# Minibinder design against a Solirubrobacterales HTH araC/xylS-type domain-containing protein

The target was an HTH araC/xylS-type domain-containing protein from Solirubrobacterales.

Target sequence: MPAVRQATISQRTALYEDATEVVAREYASDLSLDEVARKIATSRRQLQRIYAEIGNTTFRDQLTQVRMERAAELLNQNGVTVREVANRVGYRQAAQFAKAFRVHHGMSPSEFRRR

Starting binder sequence: QEEEEEEAAERGRDFYKVRAEVKEELKETGLAEALSSDAYFAILAGVREFFFGPNADEQLEKAEEAEQ

Modelled complex:
């Protein structure tokens, strides 16, 4: 029994690592849970389970986290407007980006860049 | 009905075993590093399609539900 449980945990951990890699590479696209599940060769339901049980998160929250962390990095670079940063992390509208960024980082993108 | 559930569960276990073996082979041959991310994950998606065909999501969920 311990060996079977460990093998199941290892399988789920490997799937979570694969999901995380897809998100890390494709966060800027219109990425969906279904698309991630297909790419890592699992089901939508299993992927939701893996996010909850292994990651203690959701696909959407992980995607937002990755986008906001990358946005902060891009805002520190010269020559990249806030609108361009929003686009590069997968937001079509700068207003939606600014709202999400403030929720995640506690300040607007413009305020963040000035700090 | 019980036989169908056990067959589905076994198929799911076999699929995930093959998935893991394909990943390991790609690492051992150096292809995991050499392939683009798209190509790497396309291979894994191909394993799923090979096992379950066009209804892979439904079939795999069925297999996962049968696994107790």
């Amino acid at each position: 029994m311990p060996a079977v449980r460990q093998a199941t945990i290892s399988q789920r951990t490997a799937l979570y690592e694969d999901a995380t890699e897809v998100v890390a590479r494709e966060y800027a696209s219109d990425l969906s849970l279904d698309e991630v599940a297909r790419k890592i060769a699992t089901s939508r339901r299993q992927l939701q389970r893996i996010y909850a049980e292994i990651g203690n998160t959701t696909f959407r929250d992980q995607l937002t986290q990755v986008r906001m962390e990358r946005a902060a990095e891009l805002l520190n670079q010269n020559g990249v407007t806030v609108r361009e940063v929003a686009n590069r992390v997968g937001y079509r509208q700068a207003a939606q980006f600014a709202k999400a960024f403030r929720v995640h980082h506690g300040m607007s993108p413009s305020e963040f860049r000035r700090r | 009905q019980e036989e169908e559930e056990e067959e589905a569960a076994e198929r799911g276990r076999d699929f995930y075993k093959v998935r893991a073996e394909v990943k390991e082979e790609l690492k051992e041959t150096g292809l995991a590093e050499a392939l683009s991310s798209d190509a790497y994950f396309a291979i894994l998606a191909g394993v799923r399609e090979f096992f379950f065909g066009p209804n892979a999501d439904e079939q795999l969920e069925k297999a996962e539900e049968a696994e107790q």

All complexes described here were modeled, and the binding outcomes drawn from them are predictions, not measurements.

Mutant 1. The first replacement was F41Y in binder helix 2, where F41 lay against target D18, E21, V22, K39 and I40. Predicted binding was essentially unchanged, so the starting design remained the parent sequence, the best design so far. Y41 kept most of the packing and hydrogen-bonded to E21, suggesting that the shared aromatic ring mattered more than the hydroxyl.

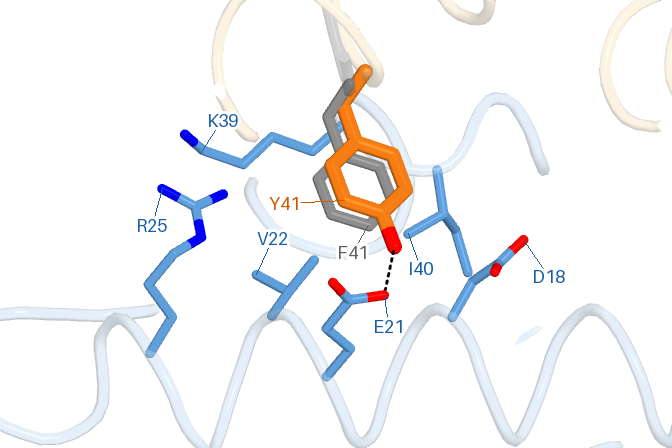
F41Y by target D18, E21, V22, R25, K39 and I40, with the old side chain gray, the new one orange and target residues blue. These views use one predicted model apiece and draw its polar contacts as dashes; the description keeps to bonds found in a majority of the models.

Mutant 2. F41Y was combined with D57E in helix 3, where D57 touched target S43 and hydrogen-bonded to the R44 backbone. The pair made no appreciable difference to predicted binding, and neither was kept. Y41 again bonded to target E21, while E57 left its contacts and approached the like-charged target D34. A new salt bridge from binder D38 to target K39 may have offset this.

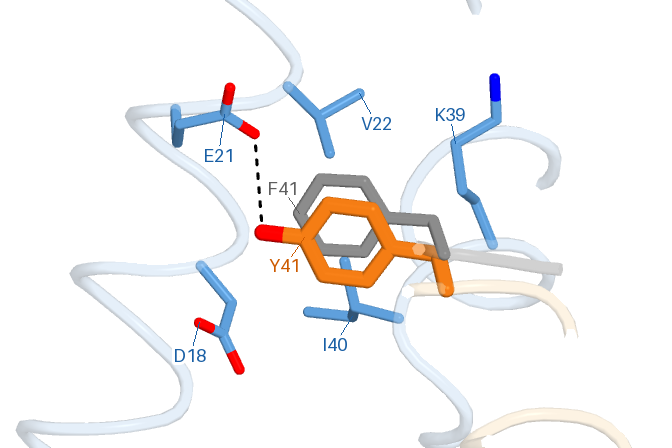
F41Y with target D18, E21, V22, K39 and I40.

Mutant 3. E65V replaced a helix 3 glutamate that formed a salt bridge with target R45. Binding was predicted to stay level, and the parent sequence stood. V65 rested against R45 instead, so the charge pair appeared dispensable.

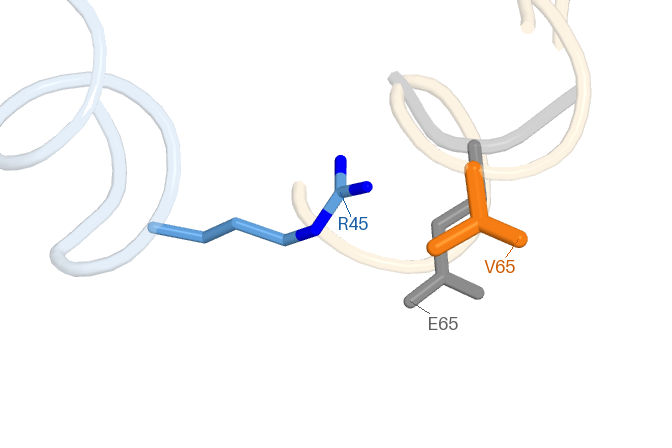
E65V with target R45.

Mutant 4. In helix 2, S37R replaced a serine lying against target R25. This was predicted to boost binding greatly, and the mutant became the parent sequence. R37 still touched R25 and added a salt bridge to target E21. Its long, positive side chain probably helped by reaching a carboxylate that serine could not.

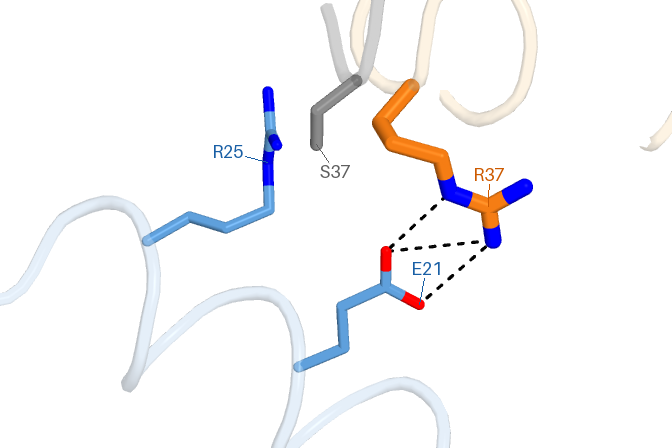
S37R with target E21 and R25.

Mutant 5. R37E reversed the charge of the arginine that paired with target E21 and touched R25. A large loss of binding was predicted, and R37 was retained. E37 formed a salt bridge with R25, but the bridge to E21 disappeared, as did the contact of binder F41 with E21. The acidic E21 seemed to be the more valuable partner, and it may have repelled the glutamate.

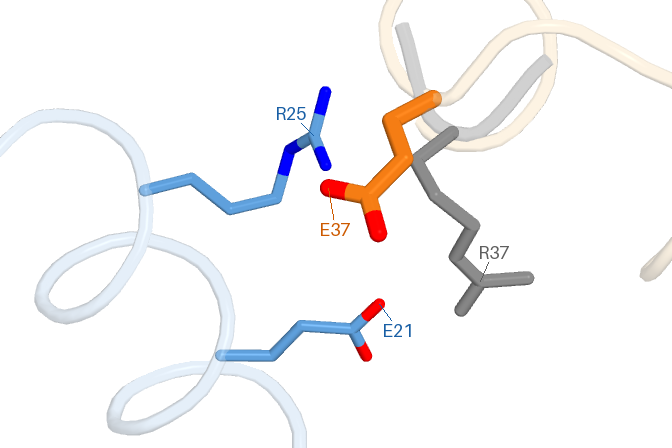
R37E with target E21 and R25.

Mutant 6. R19Y altered helix 1, where R19 touched target L15, formed a salt bridge with D18 and hydrogen-bonded to the I40 backbone. The replacement was predicted to diminish binding sharply and was not adopted. The mutant could not be placed reliably on the target, so no contacts were available to explain the loss.

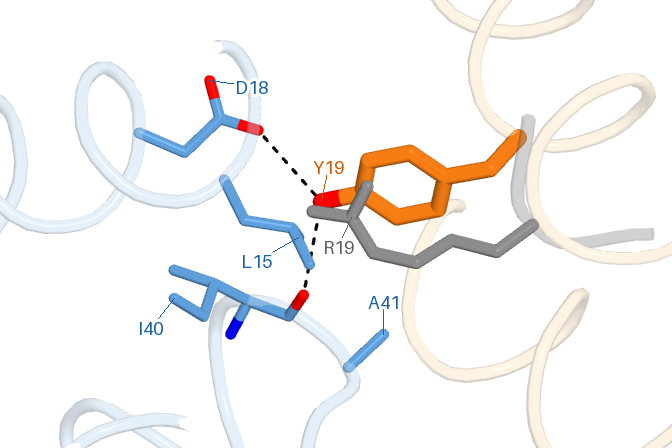
R19Y with target L15, D18, I40 and A41.

Mutant 7. E64D shortened a helix 3 side chain that hydrogen-bonded to target S43 and touched Q46. The model predicted a boost in binding, and this became the parent sequence, carrying S37R and E64D. D64 kept both interactions, packed against S43 and bonded through its backbone to target R49. Binder E61 gained a hydrogen bond to the target R44 backbone as D57 lost one, and binder E65 lost its bridge to target R45. The shorter acid may have let helix 3 sit more snugly.

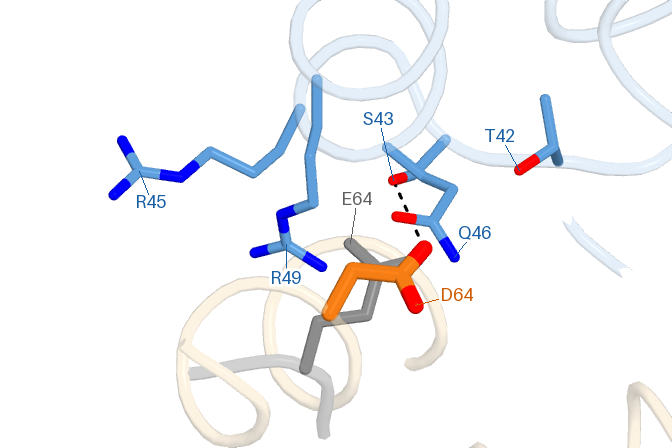
E64D with target T42, S43, R45, Q46 and R49.

Mutant 8. L60Y, also in helix 3, replaced a leucine resting on target T42. Predicted binding was greatly diminished, and L60 stayed. No dependable binding arrangement emerged. Tyrosine may have been too bulky beside this target loop, though no contacts could confirm that.

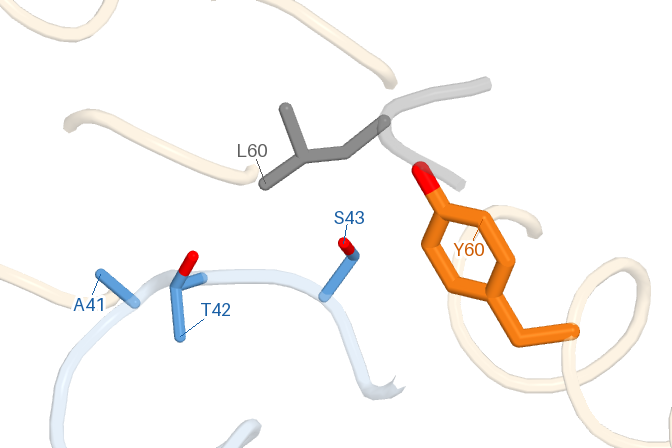
L60Y overlaid on the parent's pose, with target A41, T42 and S43.

Mutant 9. A34R changed a binder loop residue that had no consistent contact with the target. It left predicted binding about where it was and was not carried forward. R34 also made no lasting contact, so its charge presumably had no partner.

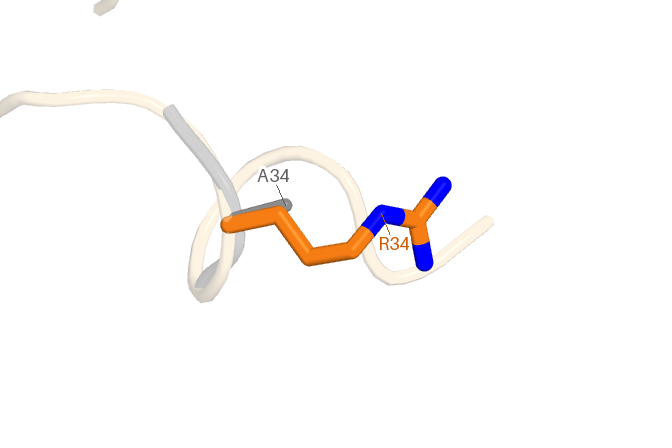
A34R, with no target residue near enough to be drawn.

Mutant 10. Y16F removed the hydroxyl from a helix 1 tyrosine that lay against target L15 and T42 and hydrogen-bonded to T42. This was predicted to diminish binding severely, so the parent sequence kept Y16. F16 touched target Q11 and T42 without the hydrogen bond, and binder E61 and D64 lost their packing against target S43. The hydroxyl probably anchored the binder on the T42 loop.

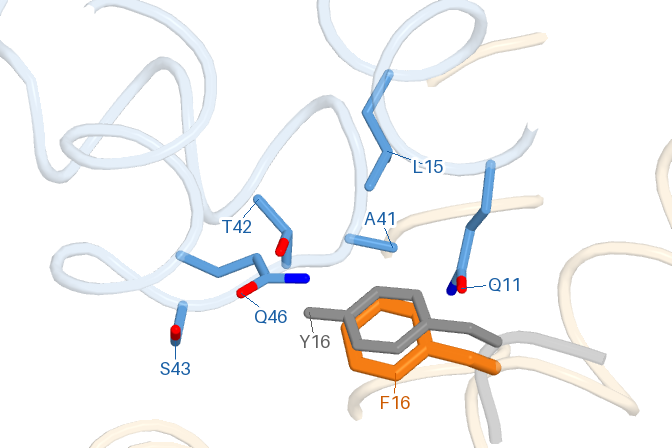
Y16F with target Q11, L15, A41, T42, S43 and Q46.

Mutant 11. K17N replaced a helix 1 lysine that only grazed target Q11. The prediction showed no real change in binding, and K17 remained. N17 hydrogen-bonded to Q11, but a bond at this peripheral site may have been worth little more than the bonds to water it displaced.

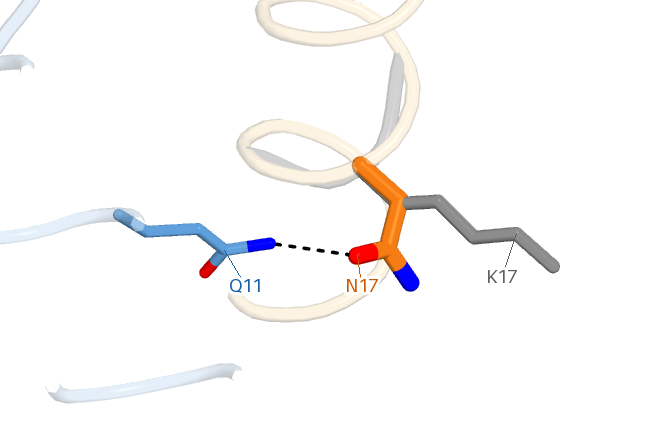
K17N with target Q11.

Mutant 12. K17P put proline in place of the same lysine at the fringe of target Q11. Binding was predicted to diminish steeply, and the replacement was dropped. The modeled placement was uncertain. Since asparagine had been tolerated, the likely cause was distortion of helix 1 by proline, which lacks the backbone NH needed for helical hydrogen bonding.

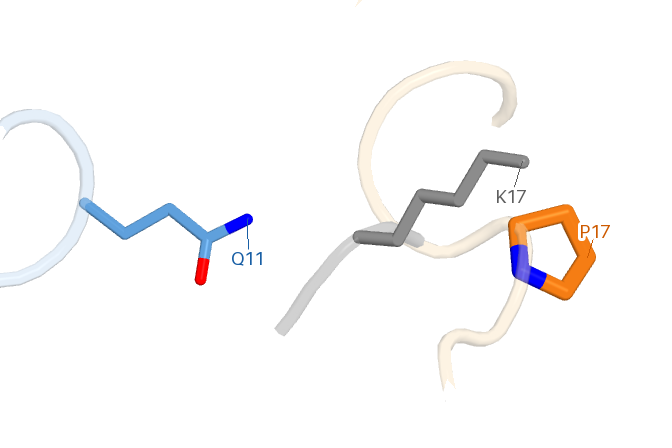
K17P overlaid on the parent's pose, with target Q11.

Mutant 13. F41Y was revisited in the parent sequence carrying S37R and E64D, where F41 contacted target D18, E21, V22 and I40. Predicted binding again held steady, and F41 was kept. Y41 preserved those contacts, reached target K39 and hydrogen-bonded to E21. Either ring apparently filled the site adequately.

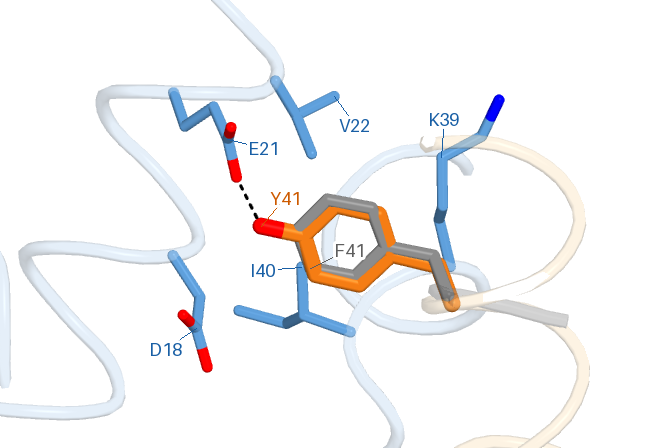
F41Y with target D18, E21, V22, K39 and I40.

Mutant 14. Q68N shortened the binder's C-terminal residue, which leaned on target R45. The effect on predicted binding was negligible, and the parent sequence was unchanged. N68 merely brushed target R45 and R49, consistent with a chain end that contributed little.

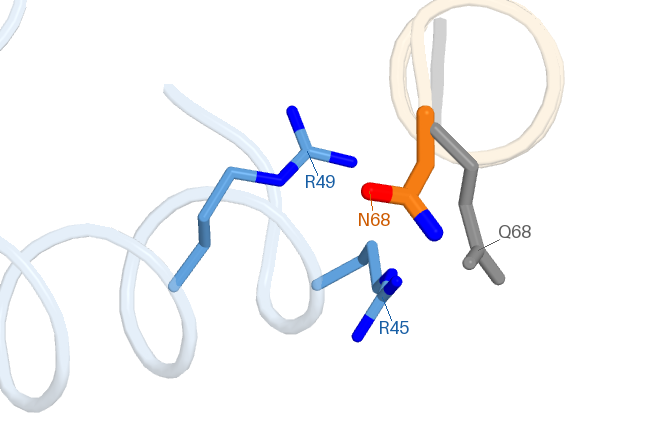
Q68N with target R45 and R49.

Mutant 15. R19Y and D57E were made together. Binder R19 contacted target L15, paired with D18 and bonded to the I40 backbone, while binder D57 scarcely reached target R38. The combination was predicted to boost binding, and both replacements entered the parent sequence. Y19 lay against L15 and D18 and hydrogen-bonded to D18 and the I40 backbone, whereas E57 had no persistent contact. Binder A20 now met target Q11, and binder K23 bonded to the target A14 backbone and paired with E17. Binder D38 lost a bridge to target R25 but also moved clear of the like-charged E26, and binder F15 left target A41. A reseating of helix 1 may explain the gain, but neither replacement could be credited alone. R19Y had fared very poorly in mutant 6, which lacked both D57E and E64D, so its effect seemed to depend on the surrounding sequence.

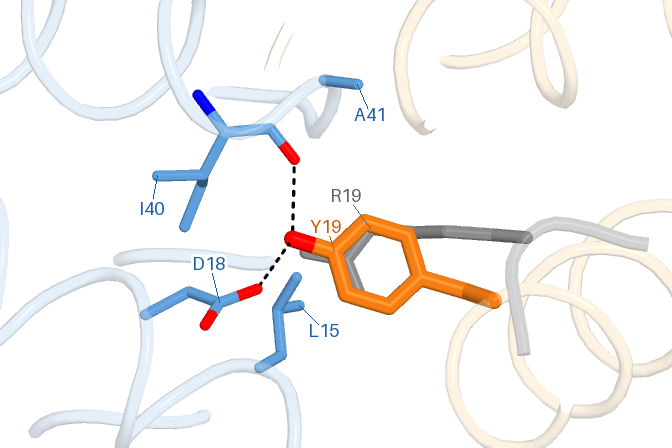
R19Y with target L15, D18, I40 and A41.

Mutant 16. Y16L replaced the tyrosine that contacted target L15, T42 and Q46 and hydrogen-bonded to T42. Predicted binding diminished drastically, and Y16 was retained. The binder shifted, leaving L16 against target S10, T13 and A14, with binder E5 and A8 at the target's N-terminus. Binder Y19 lost its hold on target L15 and I40. As with phenylalanine, the missing bond to T42 was a likely cause, here compounded by loss of the ring.

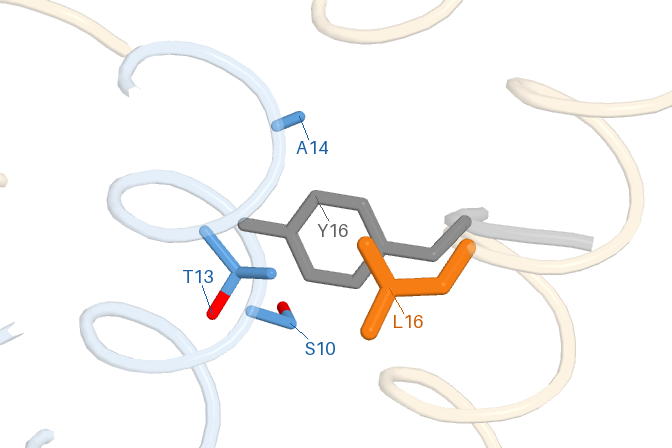
Y16L with target S10, T13 and A14, the parent binder being overlaid on the new pose.

The best design overall was mutant 15, which carried R19Y, S37R, D57E and E64D. It was predicted to bind far better than the starting design, with a confidently modeled interface.

Final binder sequence: QEEEEEEAAERGRDFYKVYAEVKEELKETGLAEALSRDAYFAILAGVREFFFGPNAEEQLEKADEAEQ

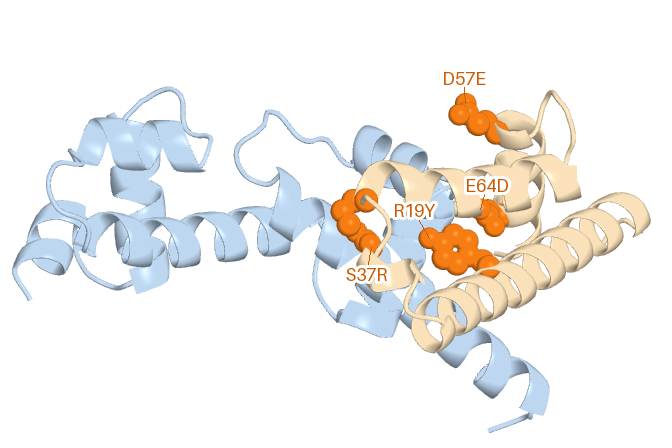
The final complex, with the target pale blue, the binder pale orange and side chains that differ from the start as orange spheres.

The predictions favored a binder that engaged both the target helix around L15, D18 and E21 and the loop from A41 to S43. The key side chains were tyrosine at binder position 16, bonding to target T42, and arginine at 37, pairing with target E21. Position 41 accepted either phenylalanine or tyrosine against target D18, V22 and I40. In helix 3, leucine at 60 suited target T42, and aspartate was preferred to glutamate at 64, beside target S43. Position 19 bonded to target D18 and the I40 backbone as arginine or tyrosine, but tyrosine was favored only alongside D57E and E64D. In the final model, binder K23, K27 and Y40 supplied further partners for the acidic target residues E17 and D18.

The predictions argued against phenylalanine or leucine at binder position 16, proline at 17, glutamate at 37 and tyrosine at 60. The replacements tried at 34, 65 and 68 made little difference, and an extra hydrogen bond from 17 or 41 was not enough to boost predicted binding.